# Nanobody designs against Clostridium shikimate kinase

Target, shikimate kinase from Clostridium: MKLLETNIVLIGMPGCGKTTIGKKLSEKIGVKFCDVDEYIVNYTKKSIGELFLKGEDYFRRIEREAIKELSKEYPQIIATGGGVVKDSRNINELKKNGTIIFINRPLENILSDINIKERPLLKEKPEKLYDIYKERYKLYKGYCNKEIINKNLYNCIDDICNYIKI

Starting nanobody, numbered sequentially along the chain: QVQLQESGGGLVQAGDSLRLSCTTSGSLSSFPTMGWFRQAPGEEREFGASIFRSGTTDYADSVKGRFTISRDNAKNTVYLQMNSLKAEDTAVYYCAASRRLVYDEADEYDYWGQGTQVTVSS

The two are predicted to dock like this:
């Protein structure tokens, strides 16, 4: 088992399991875990919702700066927000010191998850998830170094470890 | 305590250039954001320019293309290069620092310098 030398960056749809997978992977490998949205909240002292009140462009500007700060530190596991792929500059920064893994959780599994109410955009219009998928799937696929299917958490974590040879 | 000291202000003619400096008493790298604001007589303090620790900059529309903010971490100094100055650029210029990842609102900055006067005559 080798020591991790770079970041492992998780991208994917809202509800695909990035945070849960990231925390479990962090425990298994013994490296720090960071959620980009939590970092933003800590370093702006505003919730994500409050930041979006100033506009999505404002939030995306802050998100890009947070990613620049986070990507300088390694090794760690980084879970990203679902919209990080909307700006290729985020991907370029994350790749400097990291490997990007697309966590692909089947949409039907995401929709069946009781945690839908933790996603404000999906709370009233679950069909919004299909629109986001249509908009972003090719970005996730095109930007990642590896796509890993998340139908089972344990298998997903093992697949990640096998890919990064830990 | 954090202290910010501006310098480089003065009287110039329209079309001239001027460079302001802001020296911090502590490490510049400890601040995610540094900024320059300005206040004309009888007006509110307004955003001019900001620079993140990453080097990324933002500018008010009124100065974009004419002003350049930069930083030198080794000297703990932030600069504002002001080119093609206009009479409406006449103001007291304030350096500001924030411990937050923010950029364009004065109330989000925690520390302020005393200001340096820039006067642009026609």
């Amino acid at each position: 088992m080798k020591l991790l030398e770079t970041n492992i960056v998780l991208i994917g749809m809202p509800g695909c399991g990035k945070t849960t997978i990231g925390k479990k992977l962090s425990e298994k490998i013994g490296v720090k875990f960071c959620d980009v949205d939590e970092y933003i909240v800590n370093y702006t002292k505003k919730s994500i919702g409050e930041l979006f009140l100033k506009g999505e462009d404002y939030f995306r500007r802050i998100e890009r700066e947070a990613i620049k700060e986070l990507s300088k530190e390694y090794p760690q596991i980084i879970a990203t927000g679902g919209g990080v792929v909307k700006d290729s500059r985020n991907i370029n920064e994350l790749k400097k010191n990291g490997t990007i893994i697309f966590i692909n959780r089947p949409l039907e599994n995401i929709l069946s998850d009781i945690n839908i109410k933790e996603r404000p955009l999906l709370k009233e219009k679950p069909e919004k998830l299909y629109d986001i998928y249509k908009e972003r799937y090719k970005l996730y696929k095109g930007y990642c170094n590896k796509e890993i299917i998340n139908k089972n958490l344990y298998n997903c974590i093992d697949d990640i470890c096998n890919y990064i040879k830990i | 305590q954090v202290q910010l000291q501006e310098s480089g202000g003065g009287l110039v003619q329209a079309g001239d250039s001027l460079r302001l400096s802001c020296t911090t008493s502590g490490s510049l790298s400890s601040f995610p954001t540094m900024g320059w604001f300005r206040q004309a007589p009888g007006e509110e303090r307004e955003f001019g320019a900001s620079i993140f620790r990453s080097g990324t900059t933002d500018y008010a529309d009124s100065v974009k293309g004419r002003f350049t903010i930069s930083r030198d971490n080794a000297k703990n100094t932030v600069y504002l290069q002001m080119n093609s100055l206009k009479a409406e650029d006449t103001a007291v210029y304030y350096c500001a620092a924030s411990r937050r990842l923010v950029y364009d609102e004065a109330d989000e900055y925690d520390y302020w310098g005393q200001g340096t006067q820039v006067t642009v005559s026609s």

All structures and binding outcomes here are computed predictions, and none comes from an assay.

## L to K at position 101 and Y to E at position 103

With these two CDR3 replacements, predicted affinity falls. In the parent sequence, L101 lies against target Y43, E65 and A66 and forms a backbone hydrogen bond with Y43, while Y103 rests on target Y58, R61 and I62. The new design cannot be placed reliably. Charges may be poorly suited to these partly nonpolar surfaces, though neither replacement can be blamed alone.

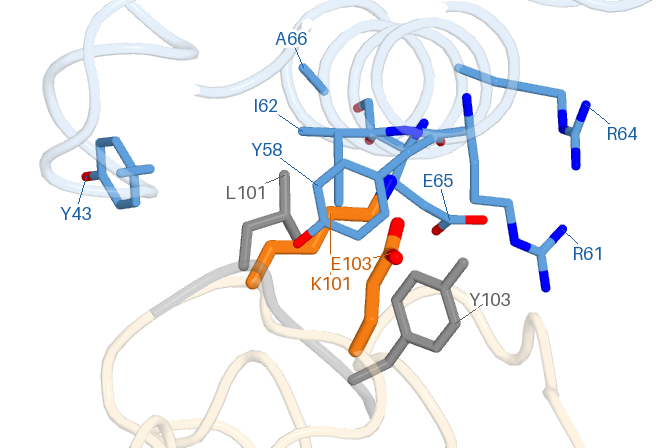
Binder L to K at position 101 and Y to E at position 103, overlaid on the parent pose near target Y43, Y58 and I62, with old side chains gray, new ones orange and target residues blue. These views use one predicted model apiece and draw its polar contacts as dashes; the discussion ignores those that don't recur across predictions.

## F to H at position 52 and L to I at position 101

This pair comes out behind in the prediction. The ring of F52, in CDR2, lies against target E65, which L101 also touches from CDR3. Histidine is more polar than phenylalanine, and isoleucine branches closer to the backbone than leucine. Either could disturb the fit, but no dependable pose emerges to show how.

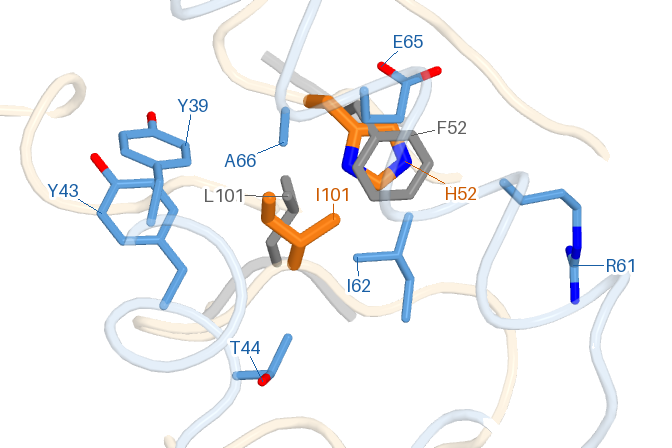
Binder F to H at position 52 and L to I at position 101, near target Y43, E65 and A66.

## S to F at position 54 and Y to F at position 103

The modelled interaction gets weaker, and the binding position becomes uncertain. In the parent sequence, S54 of CDR2 hydrogen-bonds to target E65 and touches K68. Phenylalanine cannot make that bond and needs much more room. Binder position 103 loses its hydroxyl in the same design, so the effects cannot be separated.

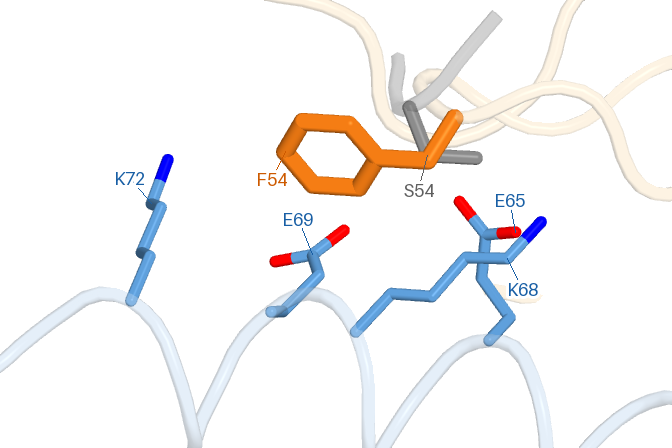
Binder S to F at position 54, beside target E65, K68 and E69.

## D to E at position 58

Predicted affinity rises with this CDR2 replacement. Binder D58 forms a salt bridge with R61 on a target helix, and E58 keeps it. The extra methylene may let the carboxylate meet the arginine at a more comfortable distance or angle. This design becomes the parent sequence.

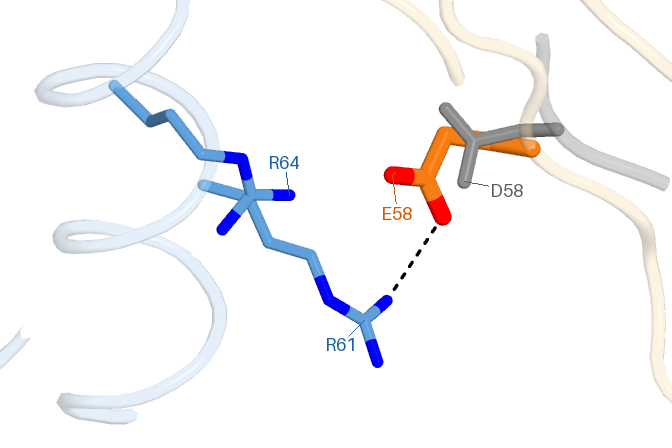
Binder D to E at position 58, with target R61 and R64.

## E to D at position 105

Shortening this CDR3 side chain is predicted to diminish binding. Binder E105 forms a salt bridge with target K54, whereas D105 only grazes the lysine. The charge is unchanged, so the likely problem is reach. The parent sequence keeps E105.

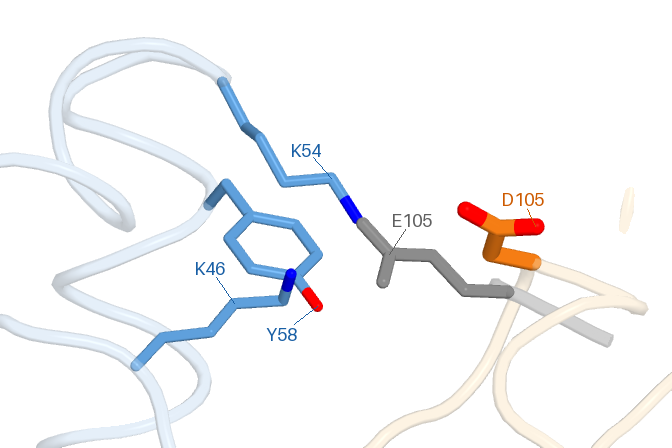
Binder E to D at position 105, near target K46, K54 and Y58.

## V to Y at position 102

The design comes out far behind in the prediction and has no trustworthy pose. Binder V102 makes only a glancing contact with target T44, so there is little direct interaction to lose. A tyrosine may instead crowd the interface or shift CDR3, unsettling its neighbors at positions 101 and 103.

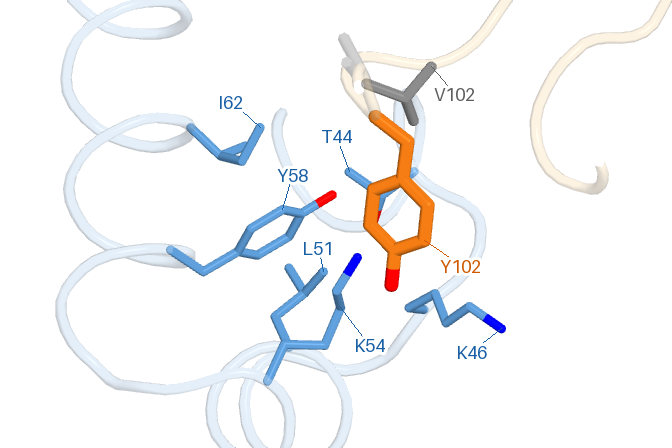
Binder V to Y at position 102, near target T44, K46 and Y58.

## R to N at position 53

Predicted affinity falls sharply. In the parent sequence, R53 reaches from CDR2 to form a salt bridge with target E69. Asparagine is shorter and neutral, and the model no longer settles on a binding position. The charge pair with E69 therefore appears to be an important anchor.

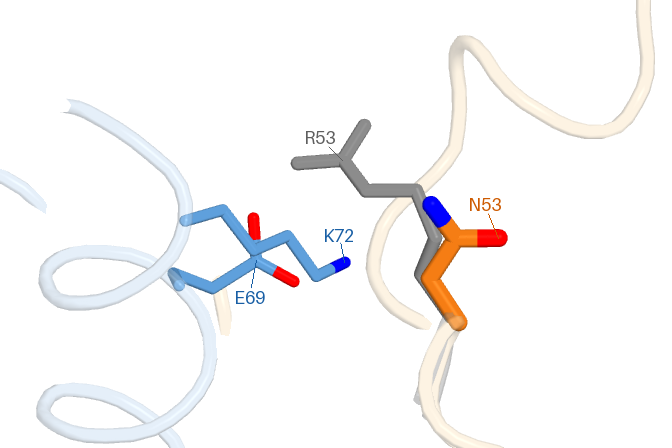
Binder R to N at position 53, overlaid on the parent pose beside target E69 and K72.

## S to D at position 54

This replacement is predicted to be very harmful, leaving the complex poorly defined. The hydroxyl of binder S54 can donate a hydrogen bond to target E65. Aspartate normally cannot, and it brings a negative charge close to that glutamate. The lost bond and added repulsion probably both contribute.

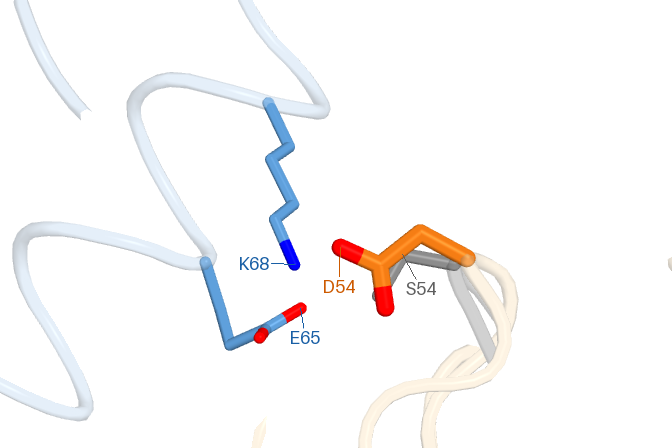
Binder S to D at position 54, overlaid on the parent pose beside target E65 and K68.

## F to L at position 52 and L to R at position 101

The modelled interaction gets much weaker, with no reliable arrangement of the two proteins. Binder F52 and L101 both lie against target E65 in the parent sequence, and L101 also covers A66. Arginine could in principle pair with E65, but no benefit is apparent. The smaller side chain at position 52, the charge at position 101, or both may spoil the packing.

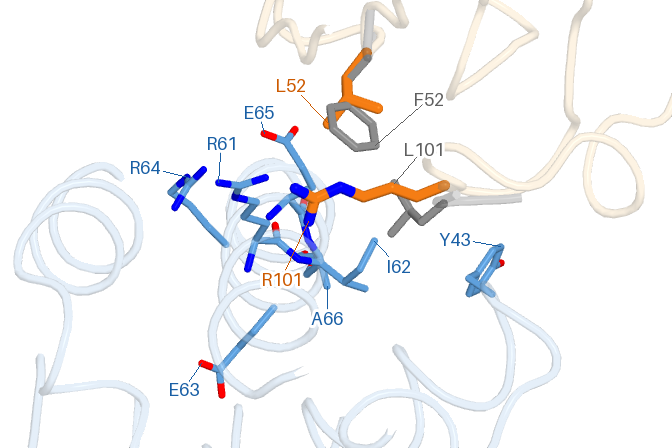
Binder F to L at position 52 and L to R at position 101, overlaid on the parent pose near target Y43, E65 and A66.

## L to Q at position 101

On its own, this replacement is predicted to diminish binding greatly, and the pose becomes uncertain. Glutamine could still offer the backbone hydrogen bond that binder L101 makes with target Y43. What differs is the polar amide, which suggests that the surface around target A66 and the stem of E65 prefers a nonpolar partner.

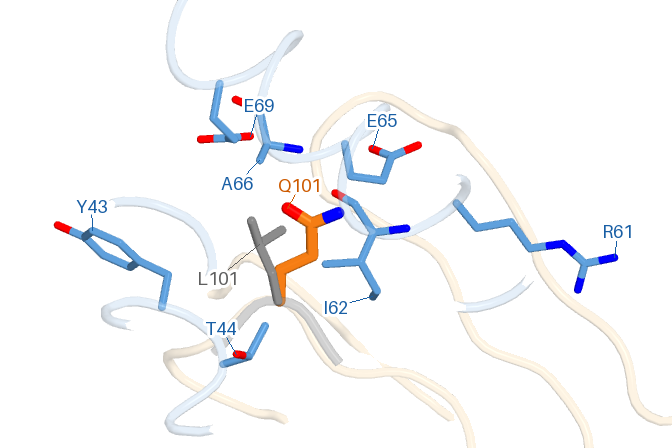
Binder L to Q at position 101, overlaid on the parent pose near target Y43, E65 and A66.

## Y to D at position 103 and D to E at position 104

Together these CDR3 replacements come out far behind in the prediction. In the current parent sequence, Y103 sits against target Y58 and I62 and hydrogen-bonds to R61, while D104 forms a salt bridge with K54. Position 104 keeps its charge, so the loss of nonpolar surface at position 103 is the likelier cause. Without a dependable pose or separate designs, that remains an inference.

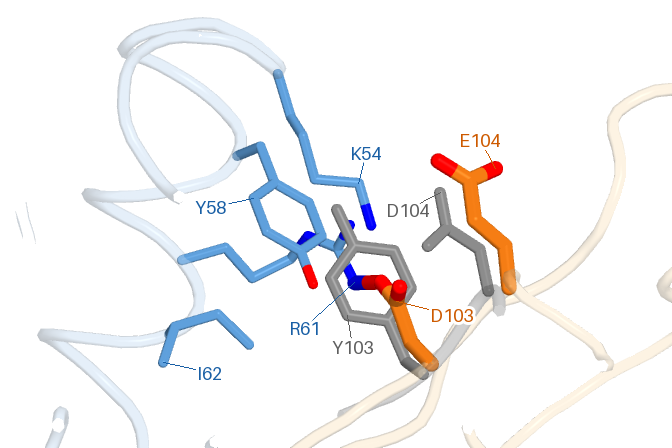
Binder Y to D at position 103 and D to E at position 104, near target K54, Y58, R61 and I62.

## Y to F at position 103

Predicted affinity falls, and the model cannot place the nanobody with confidence. Phenylalanine keeps the ring that lies on target Y58 and I62 but lacks the hydroxyl that can bond to R61. That bond may help seat an aromatic ring here, although this does not show that every side chain would need it.

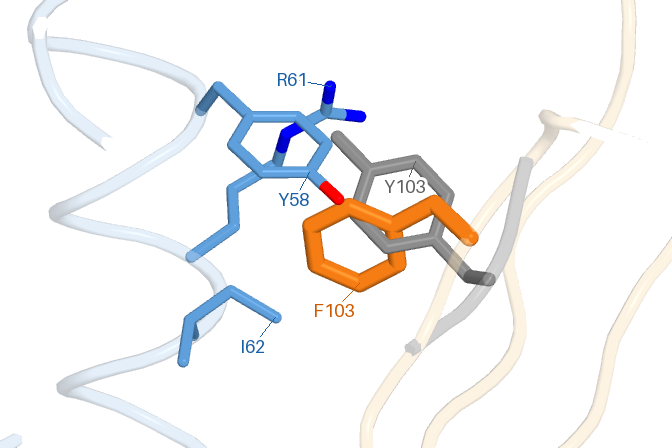
Binder Y to F at position 103, with target Y58, R61 and I62.

## F to G at position 52 and R to L at position 100

The pair is predicted to be very harmful and yields no clear binding position. Glycine removes the ring that rests on target E65 and may loosen CDR2. Leucine shortens the CDR3 side chain that lies along target Y43 and K45 and removes its charge. Either change could account for the loss.

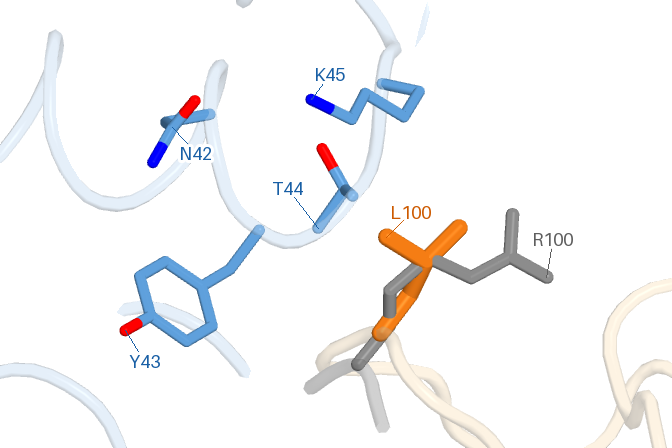
Binder R to L at position 100, near target Y43, T44 and K45.

## L to Y at position 101

The modelled interaction gets far weaker. Binder L101 fits against target E65 and A66, while the tyrosine design has no reliable pose. Tyrosine adds both a ring and a polar hydroxyl. The hydroxyl may be hard to accommodate here, but the contacts do not reveal which feature matters.

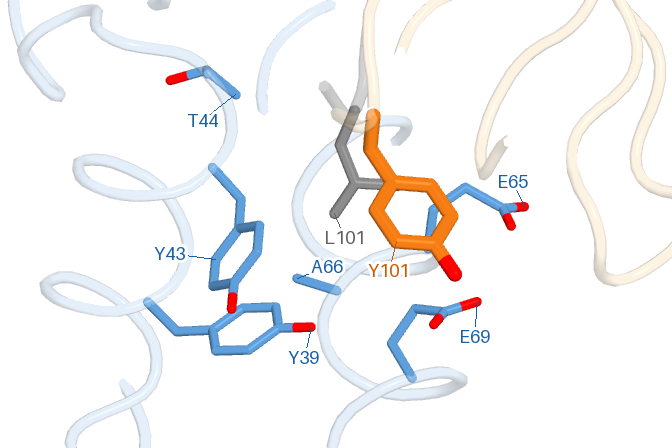
Binder L to Y at position 101, overlaid on the parent pose near target Y39, Y43, E65 and A66.

## Y to R at position 103

This replacement is predicted to diminish binding severely, and the docking becomes uncertain. Arginine trades the ring that covers target Y58 and I62 for a flexible, positively charged chain next to target R61. Repulsion and poorer nonpolar packing are both plausible causes.

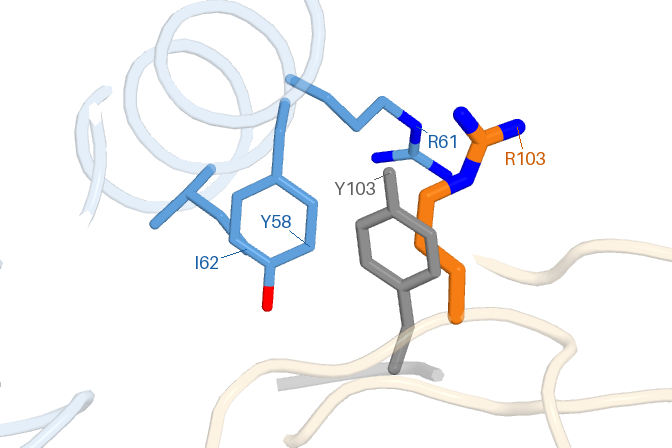
Binder Y to R at position 103, with target Y58, R61 and I62.

## S to G at position 54 and Y to A at position 103

Predicted affinity falls steeply, and no convincing pose remains. Glycine gives up the hydroxyl that bonds to target E65, and alanine is probably too small to cover target Y58 and I62. Since CDR2 and CDR3 are trimmed together, the share of each is unknown.

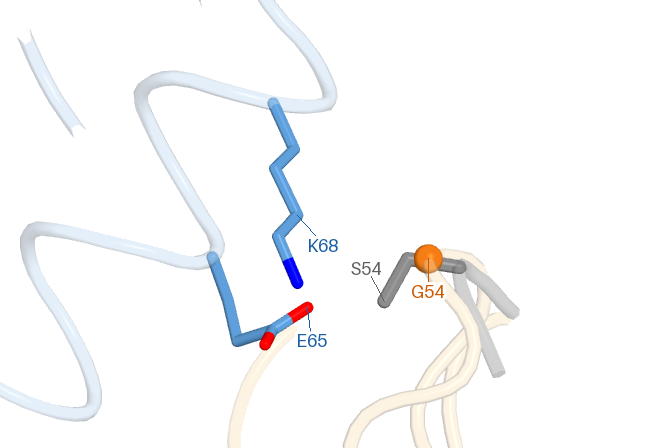
Binder S to G at position 54, overlaid on the parent pose beside target E65 and K68.

## Y to I at position 103

This replacement is predicted to boost binding greatly. Binder I103 gives up the hydrogen bond to target R61 and instead nestles against Y58, R61 and I62. Its compact, branched shape may suit this patch better than a ring, which would also explain why phenylalanine, though nonpolar, does not help.

The surrounding contacts shift as well. Binder L101 gains a contact with target I62, T56 and L101 stop resting against target E65, and D104 loses its salt bridge with target K54. The predicted gain despite these losses suggests that fit at position 103 matters more. This design becomes the parent sequence.

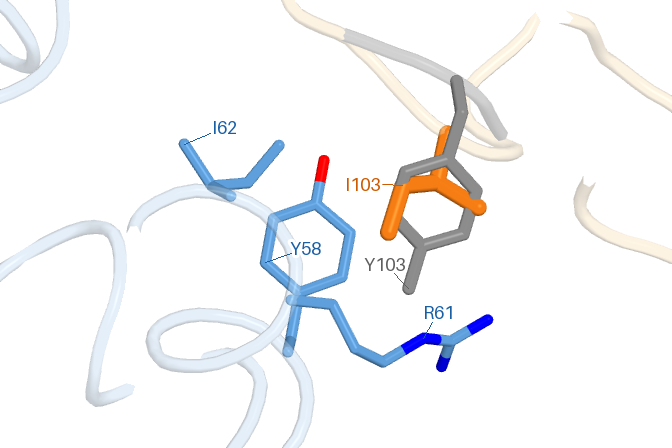
Binder Y to I at position 103, with target Y58, R61 and I62.

## P to I at position 32 and L to F at position 101

The design comes out ahead in the prediction. In CDR1, P32 has no lasting contact with the target, whereas I32 leans on target Y43. Binder F101 keeps the backbone hydrogen bond with Y43 and the leucine's contacts with Y43, I62 and A66, and it extends to target Y39, E65 and E69. Binder T56 also settles back against E65.

Broader nonpolar coverage probably explains the gain, though neither replacement is tested alone. The contrast with tyrosine at position 101 may reflect its hydroxyl, but that design also lacks I32 and I103. Both replacements are kept.

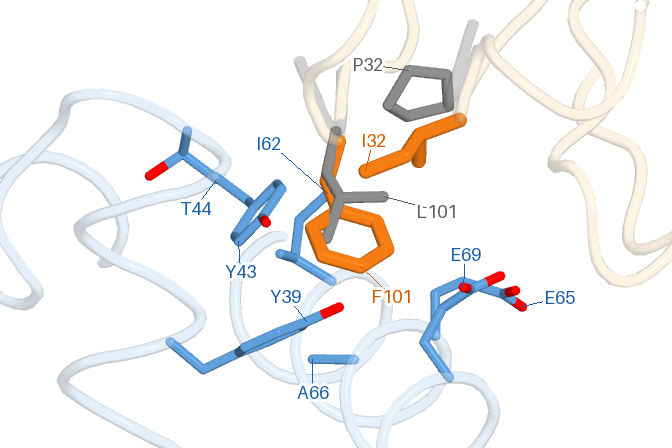
Binder P to I at position 32 and L to F at position 101, near target Y39, Y43, I62 and A66.

## The resulting nanobody

The best design overall carries I32, E58, F101 and I103. It comes out far ahead of the starting nanobody in the prediction, and its interface is modelled with confidence.

Final sequence: QVQLQESGGGLVQAGDSLRLSCTTSGSLSSFITMGWFRQAPGEEREFGASIFRSGTTEYADSVKGRFTISRDNAKNTVYLQMNSLKAEDTAVYYCAASRRFVIDEADEYDYWGQGTQVTVSS

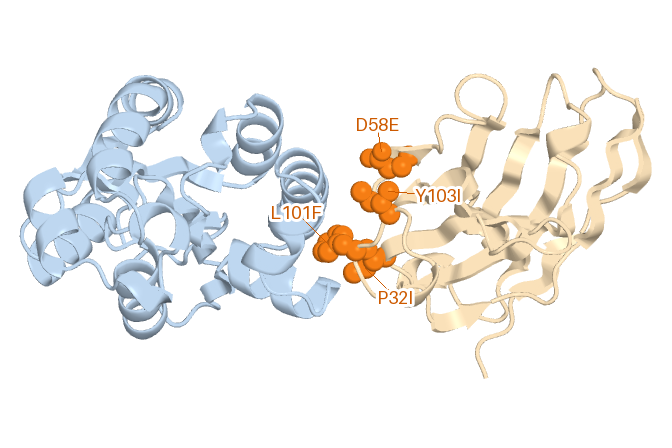
The whole final complex, with the target pale blue, the binder pale orange and side chains that differ from the start as orange spheres.

## What the predictions favor

The predictions favor well-fitted nonpolar side chains against the target's helices. Isoleucine at binder position 103, facing target Y58, R61 and I62, gives the largest predicted gain. Phenylalanine at position 101 spreads over the surface around target Y39, Y43, I62 and A66 and is favored together with isoleucine at position 32. The best design also retains F52 against target E65 and R100 along target Y43, T44 and K45, although neither is varied alone.

Around this core, the predictions favor complementary charges with enough reach: binder R53 for target E69, E58 for R61, and E105 for K54. Binder E108 pairs with target K46 but is untested, while the bridge from D104 appears dispensable. Small hydroxyl side chains at binder positions 54 and 56 supply hydrogen bonds to target E65, with T56 also bonding to K68.

The predictions argue against polar or charged side chains at binder position 101, charge or phenylalanine at 103, a bulky ring at 102, an acid at 54, a shorter acid at 105, and loss of the positive charge at 53.